The target is the IrrE N-terminal-like domain-containing protein from Lactococcus.

Target sequence: MHYREIINETGIEVLWMPSEYFERGTYLPICSEFPNGAVAIRLNQTEDEIEFTFLHECGHILDGRILRKLTPPQLHIVNEGKANQFLIHNKVSEWVESHEGLQEYCTAERLCKYLSLNYNEYGGYAEREILNYINH

Starting minibinder sequence: MTKLEKLKAEMIEKGYSKSDQKAAIFVVLSLNSKKADAEQFLRMAEEFSENGLTDIGKALRFYGLAVLEEENQ

The predicted pose of the binder on its target:
Amino acid sequence: MHYREIINETGIEVLWMPSEYFERGTYLPICSEFPNGAVAIRLNQTEDEIEFTFLHECGHILDGRILRKLTPPQLHIVNEGKANQFLIHNKVSEWVESHEGLQEYCTAERLCKYLSLNYNEYGGYAEREILNYINH
Amino acid sequence: MTKLEKLKAEMIEKGYSKSDQKAAIFVVLSLNSKKADAEQFLRMAEEFSENGLTDIGKALRFYGLAVLEEENQ
Repeated sequence: MHYREIINETGIEVLWMPSEYFERGTYLPICSEFPNGAVAIRLNQTEDEIEFTFLHECGHILDGRILRKLTPPQLHIVNEGKANQFLIHNKVSEWVESHEGLQEYCTAERLCKYLSLNYNEYGGYAEREILNYINH
Repeated sequence: MTKLEKLKAEMIEKGYSKSDQKAAIFVVLSLNSKKADAEQFLRMAEEFSENGLTDIGKALRFYGLAVLEEENQ
């Protein structure tokens, strides 16, 4: 799903900012000022970098809707993992389809590398997503 | 009135666009979550102004001066 469609469906506010402060981007959870949450994305990124940043930060907002009952010490670690899983989930169809006729290159390791994710952490999830998409 | 409420009122009085008001509020909330001091707010205000986002810069400066006042108590 293209990230602009996600914006339209979720109502997440997107703000474009010049900032050394935010690195590539950041998010705010649902709050009174931003009833659907908000994502700030740094200017001067490529279209791919913008998409990956948005999907990652969007994952934080959506995951936060579910994780409010977790204990504080583990919350940030789980939240980052879920954000990156959301990124993988939303890119897997495009990844698989872009490798039509090149199936030997459609690997979880290359997908993780493409998304700038640690293969040792996310390879298992990425592989499951690829197989699920191919088989269904 | 909280500093954020004063900022919102100031932005309405100055006639800043709704988009700029939302951006300023976003930055304030983000910096507060990281416990930013007045210098960090004022530096961010300068960055926005230097990039042509003058109303957001002025809003952040207004808020940063309120933070500075509290720090000097």

All structures and outcomes here are computed predictions, not measurements.

The first variant replaces I with Y at position 25 and F with I at position 26, in the binder's second helix. In the starting design, which is the current lead, I25 touches target E33 and F34, while F26 lies among target residues including L15, M17, L28, F34 and A40. All told, the variant is predicted to bind far more weakly. No reliable pose emerges. Isoleucine may be too short to cover this largely nonpolar surface, though Y25 could share the blame.

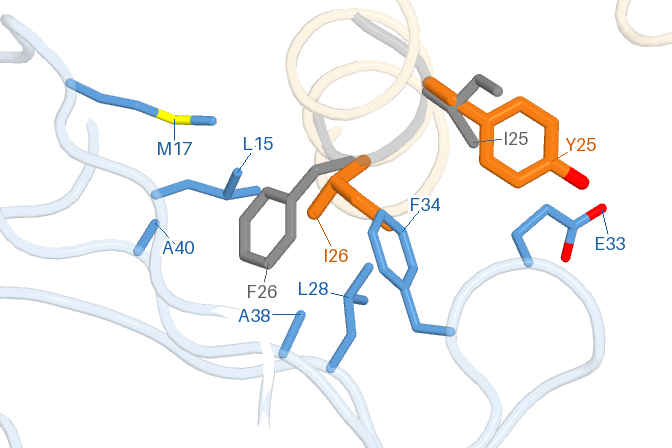
F to I at 26 and I to Y at 25, overlaid on the earlier pose near target L15, M17, L28, E33 and F34, with old side chains gray, new ones orange and target residues blue. In every panel, a dashed line is a polar contact in that particular model; the text goes by what most predictions agree on, which may be fewer bonds.

The next replacements are K to R at position 22, F to V at 26 and V to I at 27. Binder K22 forms a salt bridge with target E13, and V27 joins F26 against target M17. The predicted outcome, with the current lead as the point of comparison, is a large loss. The complex cannot be placed with confidence. Removing the aromatic ring is the most drastic of the changes, and so the likeliest cause.

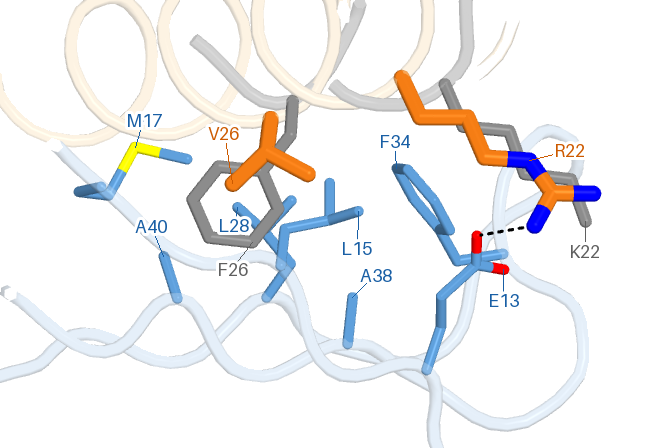
F to V at 26 and K to R at 22, near target E13, L15, M17, L28 and F34.

Another variant combines F to Y at position 26, on the same nonpolar surface, with M to L at 44, where the third helix meets target Y21. With these replacements, the modelled association seems to hold, and the lead is unchanged. Y26 keeps most of the ring's contacts and adds hydrogen bonds to target T26 and nearby backbone. L44 still meets Y21, although binder L31 no longer does. The new bonds may only repay the cost of burying a hydroxyl.

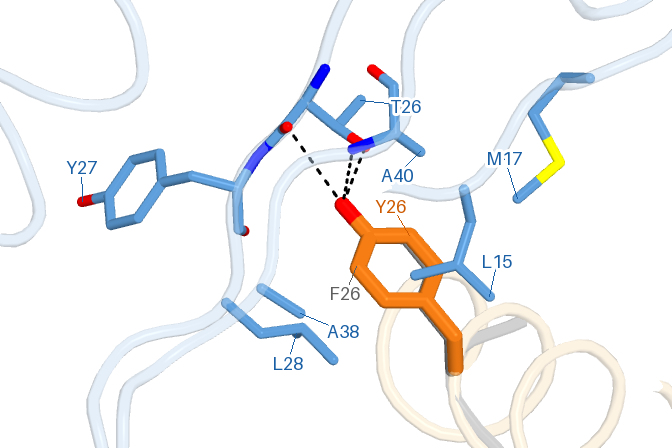
F to Y at 26, among target L15, M17, T26, Y27, L28 and A40.

K to L at position 8 comes with E to N at 47. Binder K8, in the first helix, pairs with target E33, while E47, in the third, hydrogen-bonds to the backbone of target S19 and E20. After these replacements, the binder is expected to show a large loss in affinity. Its pose is unresolved. Leucine cannot form a salt bridge, and the shorter, neutral asparagine may hold the loop poorly.

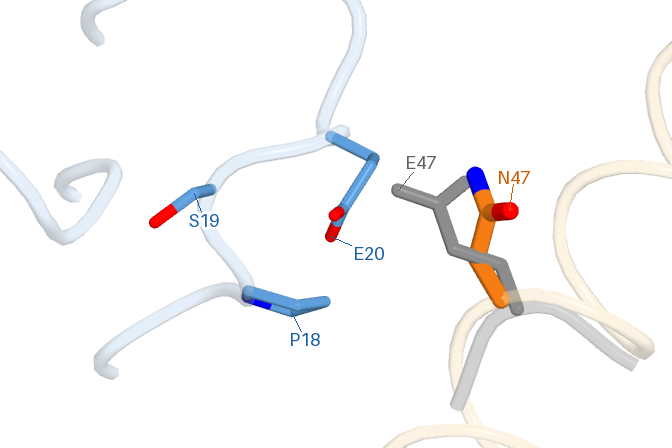
E to N at 47, beside target P18, S19 and E20.

K to Y at position 8 is paired with L to Y at 31, changing the binder residues that meet target E33 and Y21, respectively. For predicted binding, the pair is detrimental. Without a dependable pose, lost charge at 8 cannot be distinguished from added bulk at 31.

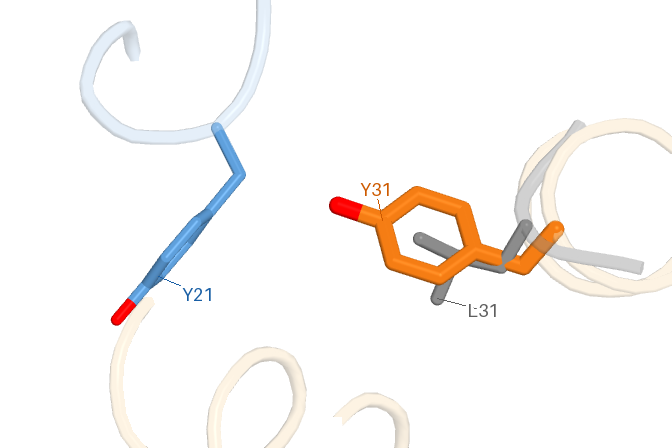
L to Y at 31, beside target Y21.

The following variant has F to T at position 26 and F to L at 48. The first ring covers the target surface around L15 and L28, and the second rests against target M17 and P18. Carrying these replacements, the binder forms a predicted interaction far weaker than that of the current lead. No credible pose results, plausibly because both smaller side chains bury less nonpolar surface.

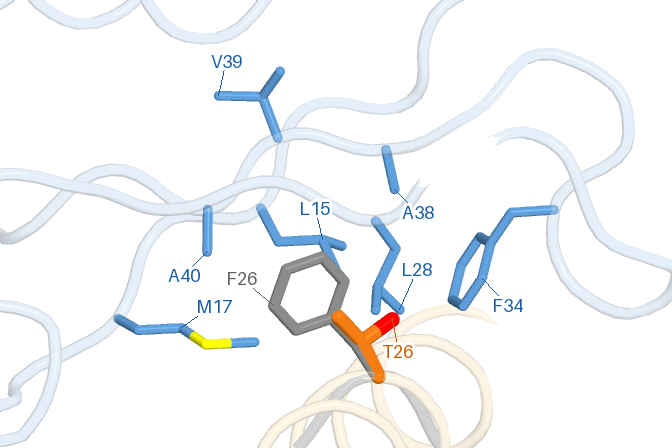
F to T at 26, overlaid on the earlier pose among target L15, M17, L28, F34 and A40.

Next come K to Q at position 6, in the first helix, and K to E at 35 and A to S at 36, in a loop. None of the original residues touches the target consistently. All told, this variant is predicted to bind more strongly, and it becomes the current lead. Binder E35 forms a salt bridge with target K69, while Q6 and S36 make no lasting contact. Charge complementarity is a plausible explanation, although no replacement is tested alone.

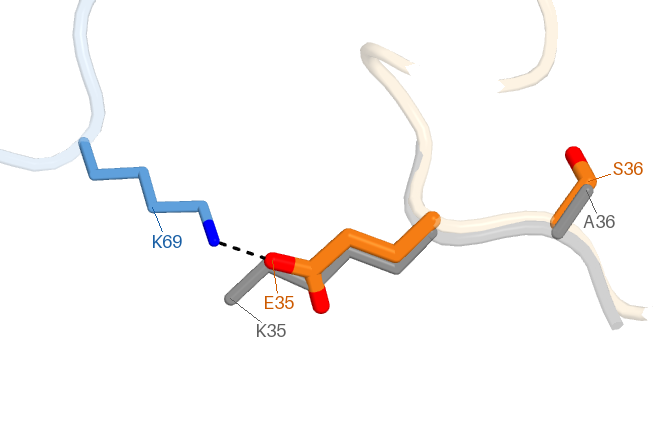
K to E at 35 and A to S at 36, with target K69.

K to R at position 22 is now combined with A to N at 23. Binder K22 pairs with target E13, and A23 only grazes target L15 and M17. The computed outcome against the current lead is a gain, and both replacements are carried forward. R22 keeps the salt bridge and reaches target F34, while N23 lies against L15 and hydrogen-bonds to the backbone of W16. The binder shifts, bringing V27 to target P18 and L31 to target F22, and giving up the bridge from K8 to target E33. An amide suits the exposed backbone of a strand and may help fix this position.

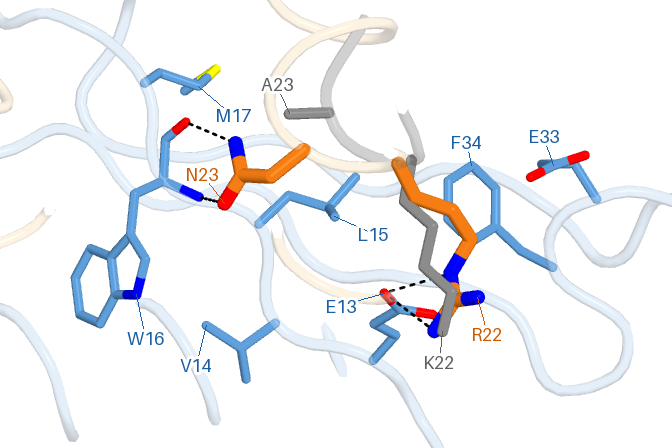
K to R at 22 and A to N at 23, near target E13, L15, W16 and F34.

V to Y at position 27 accompanies F to L at 48. Both original residues touch target P18, and F48 also reaches W16, M17 and L43. With this pair, the predicted association seems to deteriorate. The binder adopts a different pose, with Y27 against target M17 and L48 against Y21. Enlarging one side chain and shrinking the other probably spoils the fit around the proline.

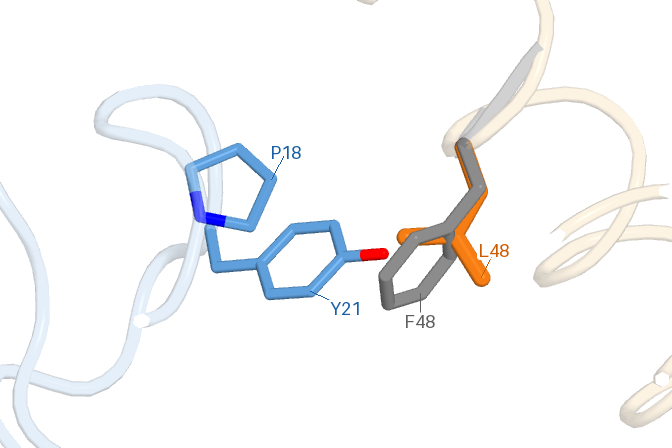
F to L at 48, with the old binder overlaid on the new pose near target P18 and Y21.

The next replacements are S to E at position 19 and R to K at 22. Binder S19 brushes target E13, while R22 pairs with it and touches target F34. After these changes, predicted affinity falls far below that of the current lead. K22 retains the salt bridge, but E19 finds no stable partner, and the binder shifts, breaking the bond from N23 to target W16. Repulsion between the new glutamate and E13 may be responsible.

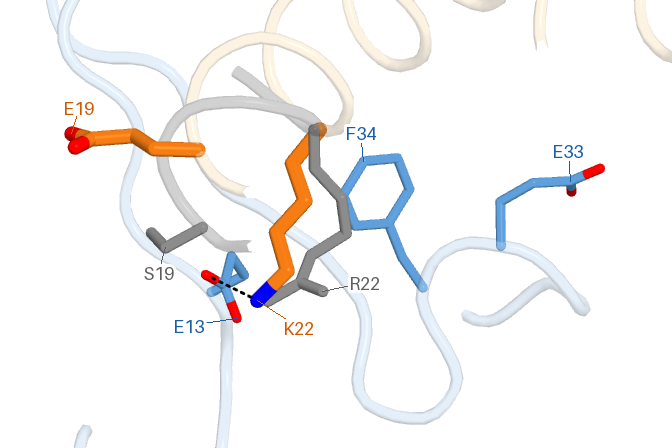
R to K at 22 and S to E at 19, near target E13, E33 and F34.

R to K at position 22 is then paired with M to A at 44. Binder R22 meets target E13 and F34, and M44 lies against target P18, E20 and Y21. For predicted binding, the combination is beneficial, and it becomes the current lead. K22 holds E13 and F34 and adds a hydrogen bond to the backbone of target E33, while A44 touches only P18. A small side chain may let the helix settle against the loop, though the credit cannot be divided. Lysine at 22 is evidently acceptable, which deepens the suspicion of E19 in the previous variant.

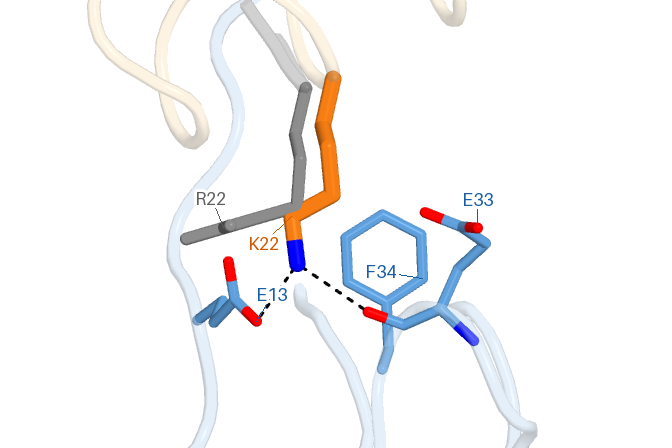
R to K at 22, near target E13, E33 and F34.

Three replacements follow: S to L at position 30, Q to N at 40 and A to N at 44. The original residues touch target F22, Y21 (lightly) and P18, respectively. Carrying all three, the binder forms a much weaker modelled interaction. It shifts, leaving L30 grazing target T26, Y27 and L28, and neither asparagine in steady contact. Added bulk at 30 or a polar group beside the proline could each unseat it.

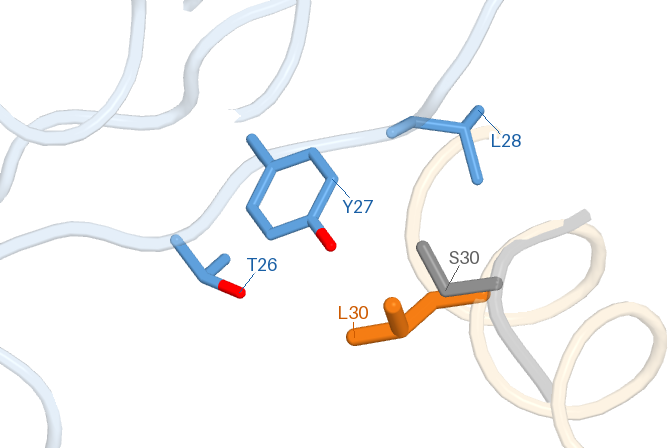
S to L at 30, with the old binder overlaid on the new pose near target T26, Y27 and L28.

F to W at position 26 is combined with F to L at 48. Binder F26 covers target L15, M17, L28 and A40, and F48 covers W16, M17, P18 and L43. All told, this variant is predicted to bind far more weakly. W26 keeps its neighbours, but L48 makes only glancing contact, and the shifted binder loses its hydrogen bonds to target N44. Every variant with leucine at 48 loses ground, suggesting that the ring matters, although the larger tryptophan may also displace the helix.

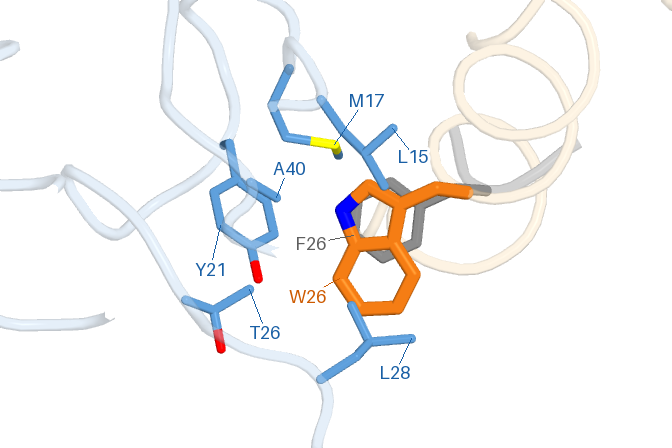
F to W at 26, among target L15, M17, Y21, T26, L28 and A40.

Another variant has V to F at position 27, Q to I at 40 and E to H at 47. Binder V27 touches target P18, Q40 skims Y21, and E47 hydrogen-bonds to S19 and N44. The predicted outcome relative to the current lead is a large loss. No pose is trustworthy, but a ring at 27 could crowd the proline, and histidine is unlikely to reproduce the carboxylate's bonds.

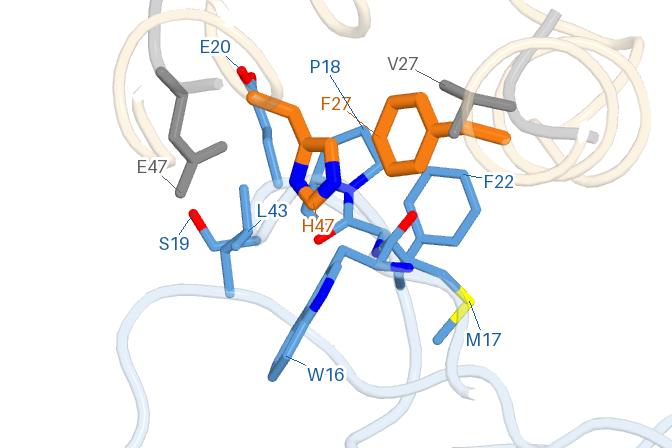
E to H at 47 and V to F at 27, overlaid on the earlier pose near target P18, S19, F22 and L43.

N to F at position 23 comes with E to L at 47. Binder N23 bonds to the backbone of target W16, and E47 to target S19 and N44. With these replacements, the computed association seems to deteriorate sharply. In a shifted pose, F23 lies along target L15, W16 and M17, and L47 against E20 and Y21. Neither side chain can hydrogen-bond, and nonpolar contact apparently does not compensate.

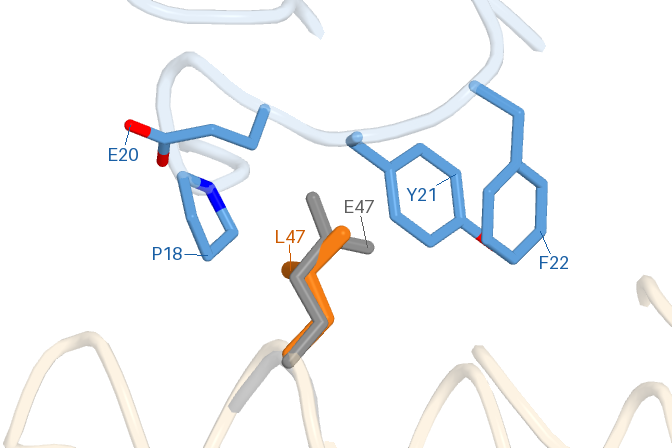
E to L at 47, with the old binder overlaid on the new pose near target P18, E20, Y21 and F22.

The next variant combines N to A at position 23, A to M at 44 and L to A at 53. Binder N23 and the loop residue L53 both engage target W16, while A44 touches P18. After these replacements, the binder is expected to lose much of its affinity. It shifts, returning M44 to target Y21, while A23 and A53 make only faint contact. Undoing two earlier replacements and releasing W16 together offer a likely explanation.

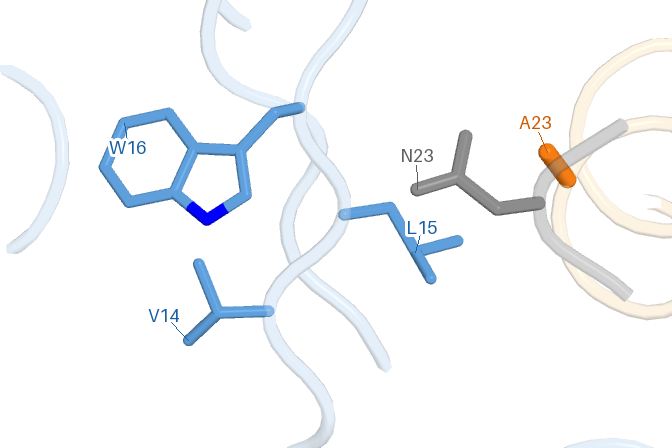
N to A at 23, beside target V14, L15 and W16.

A to T at position 44 is paired with E to Q at 47. Both original residues touch target P18, and E47 also bonds to target S19 and N44. For predicted binding, the pair is strongly detrimental. T44 has no steady contact, Q47 just reaches target E20 and Y21, and the shift breaks the bond from N23 to target W16. Threonine's branch may crowd the loop, or the glutamate's charge may be needed.

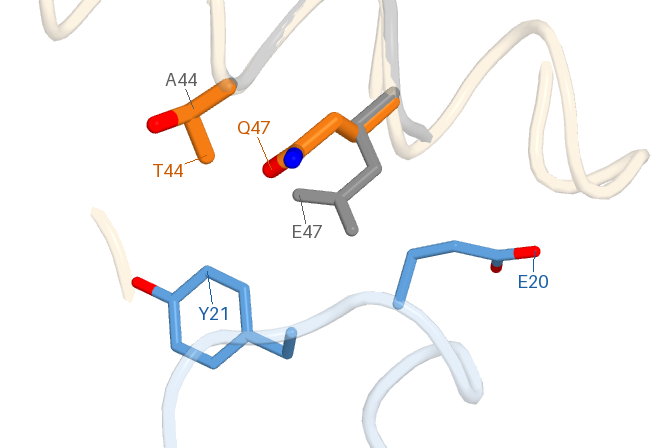
E to Q at 47 and A to T at 44, with the old binder overlaid on the new pose near target E20 and Y21.

The best design overall carries K to Q at position 6, A to N at 23, K to E at 35, A to S at 36 and M to A at 44. It has a confidently modelled interface and is predicted to bind far better than the starting design.

Final sequence: MTKLEQLKAEMIEKGYSKSDQKNAIFVVLSLNSKESDAEQFLRAAEEFSENGLTDIGKALRFYGLAVLEEENQ

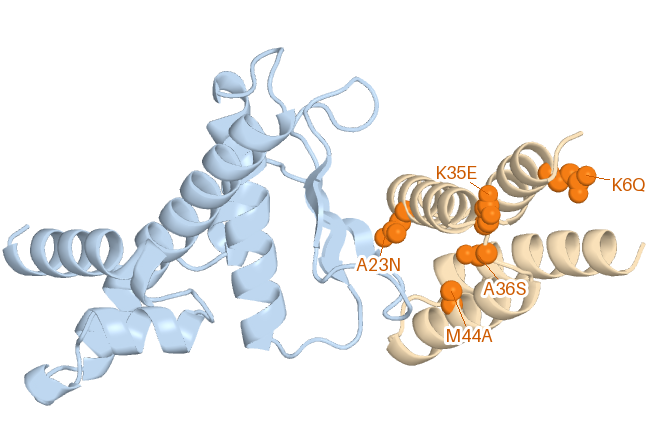
The final complex, with the target pale blue, the binder pale orange and side chains that differ from the start as orange spheres.

The predictions favor two nonpolar anchors, on the binder's second and third helices. Position 26 calls for phenylalanine, or perhaps tyrosine, against target L15, M17, L28 and A40, and position 48 for phenylalanine against target W16, M17, P18 and L43. Compact V27 and A44 fit beside target P18, S30 and L31 meet target F22, and L53 covers target W16.

Polar side chains appear to set the pose: lysine or arginine at 22 for target E13, asparagine at 23 for the backbone of target W16, and glutamate at 47 for target S19 and N44. Binder K34, R43 and N51 add bonds to the target's Y21 backbone, E20 and N44, respectively. E35 arrives with a predicted gain, but its bridge to target K69 is not among the final contacts.

The predictions disfavor shrinking either aromatic anchor, placing a ring at 27, putting asparagine or threonine at 44, adding an acid near target E13, and giving up N23 or E47. Because every variant changes several residues, these preferences remain inferences from combinations.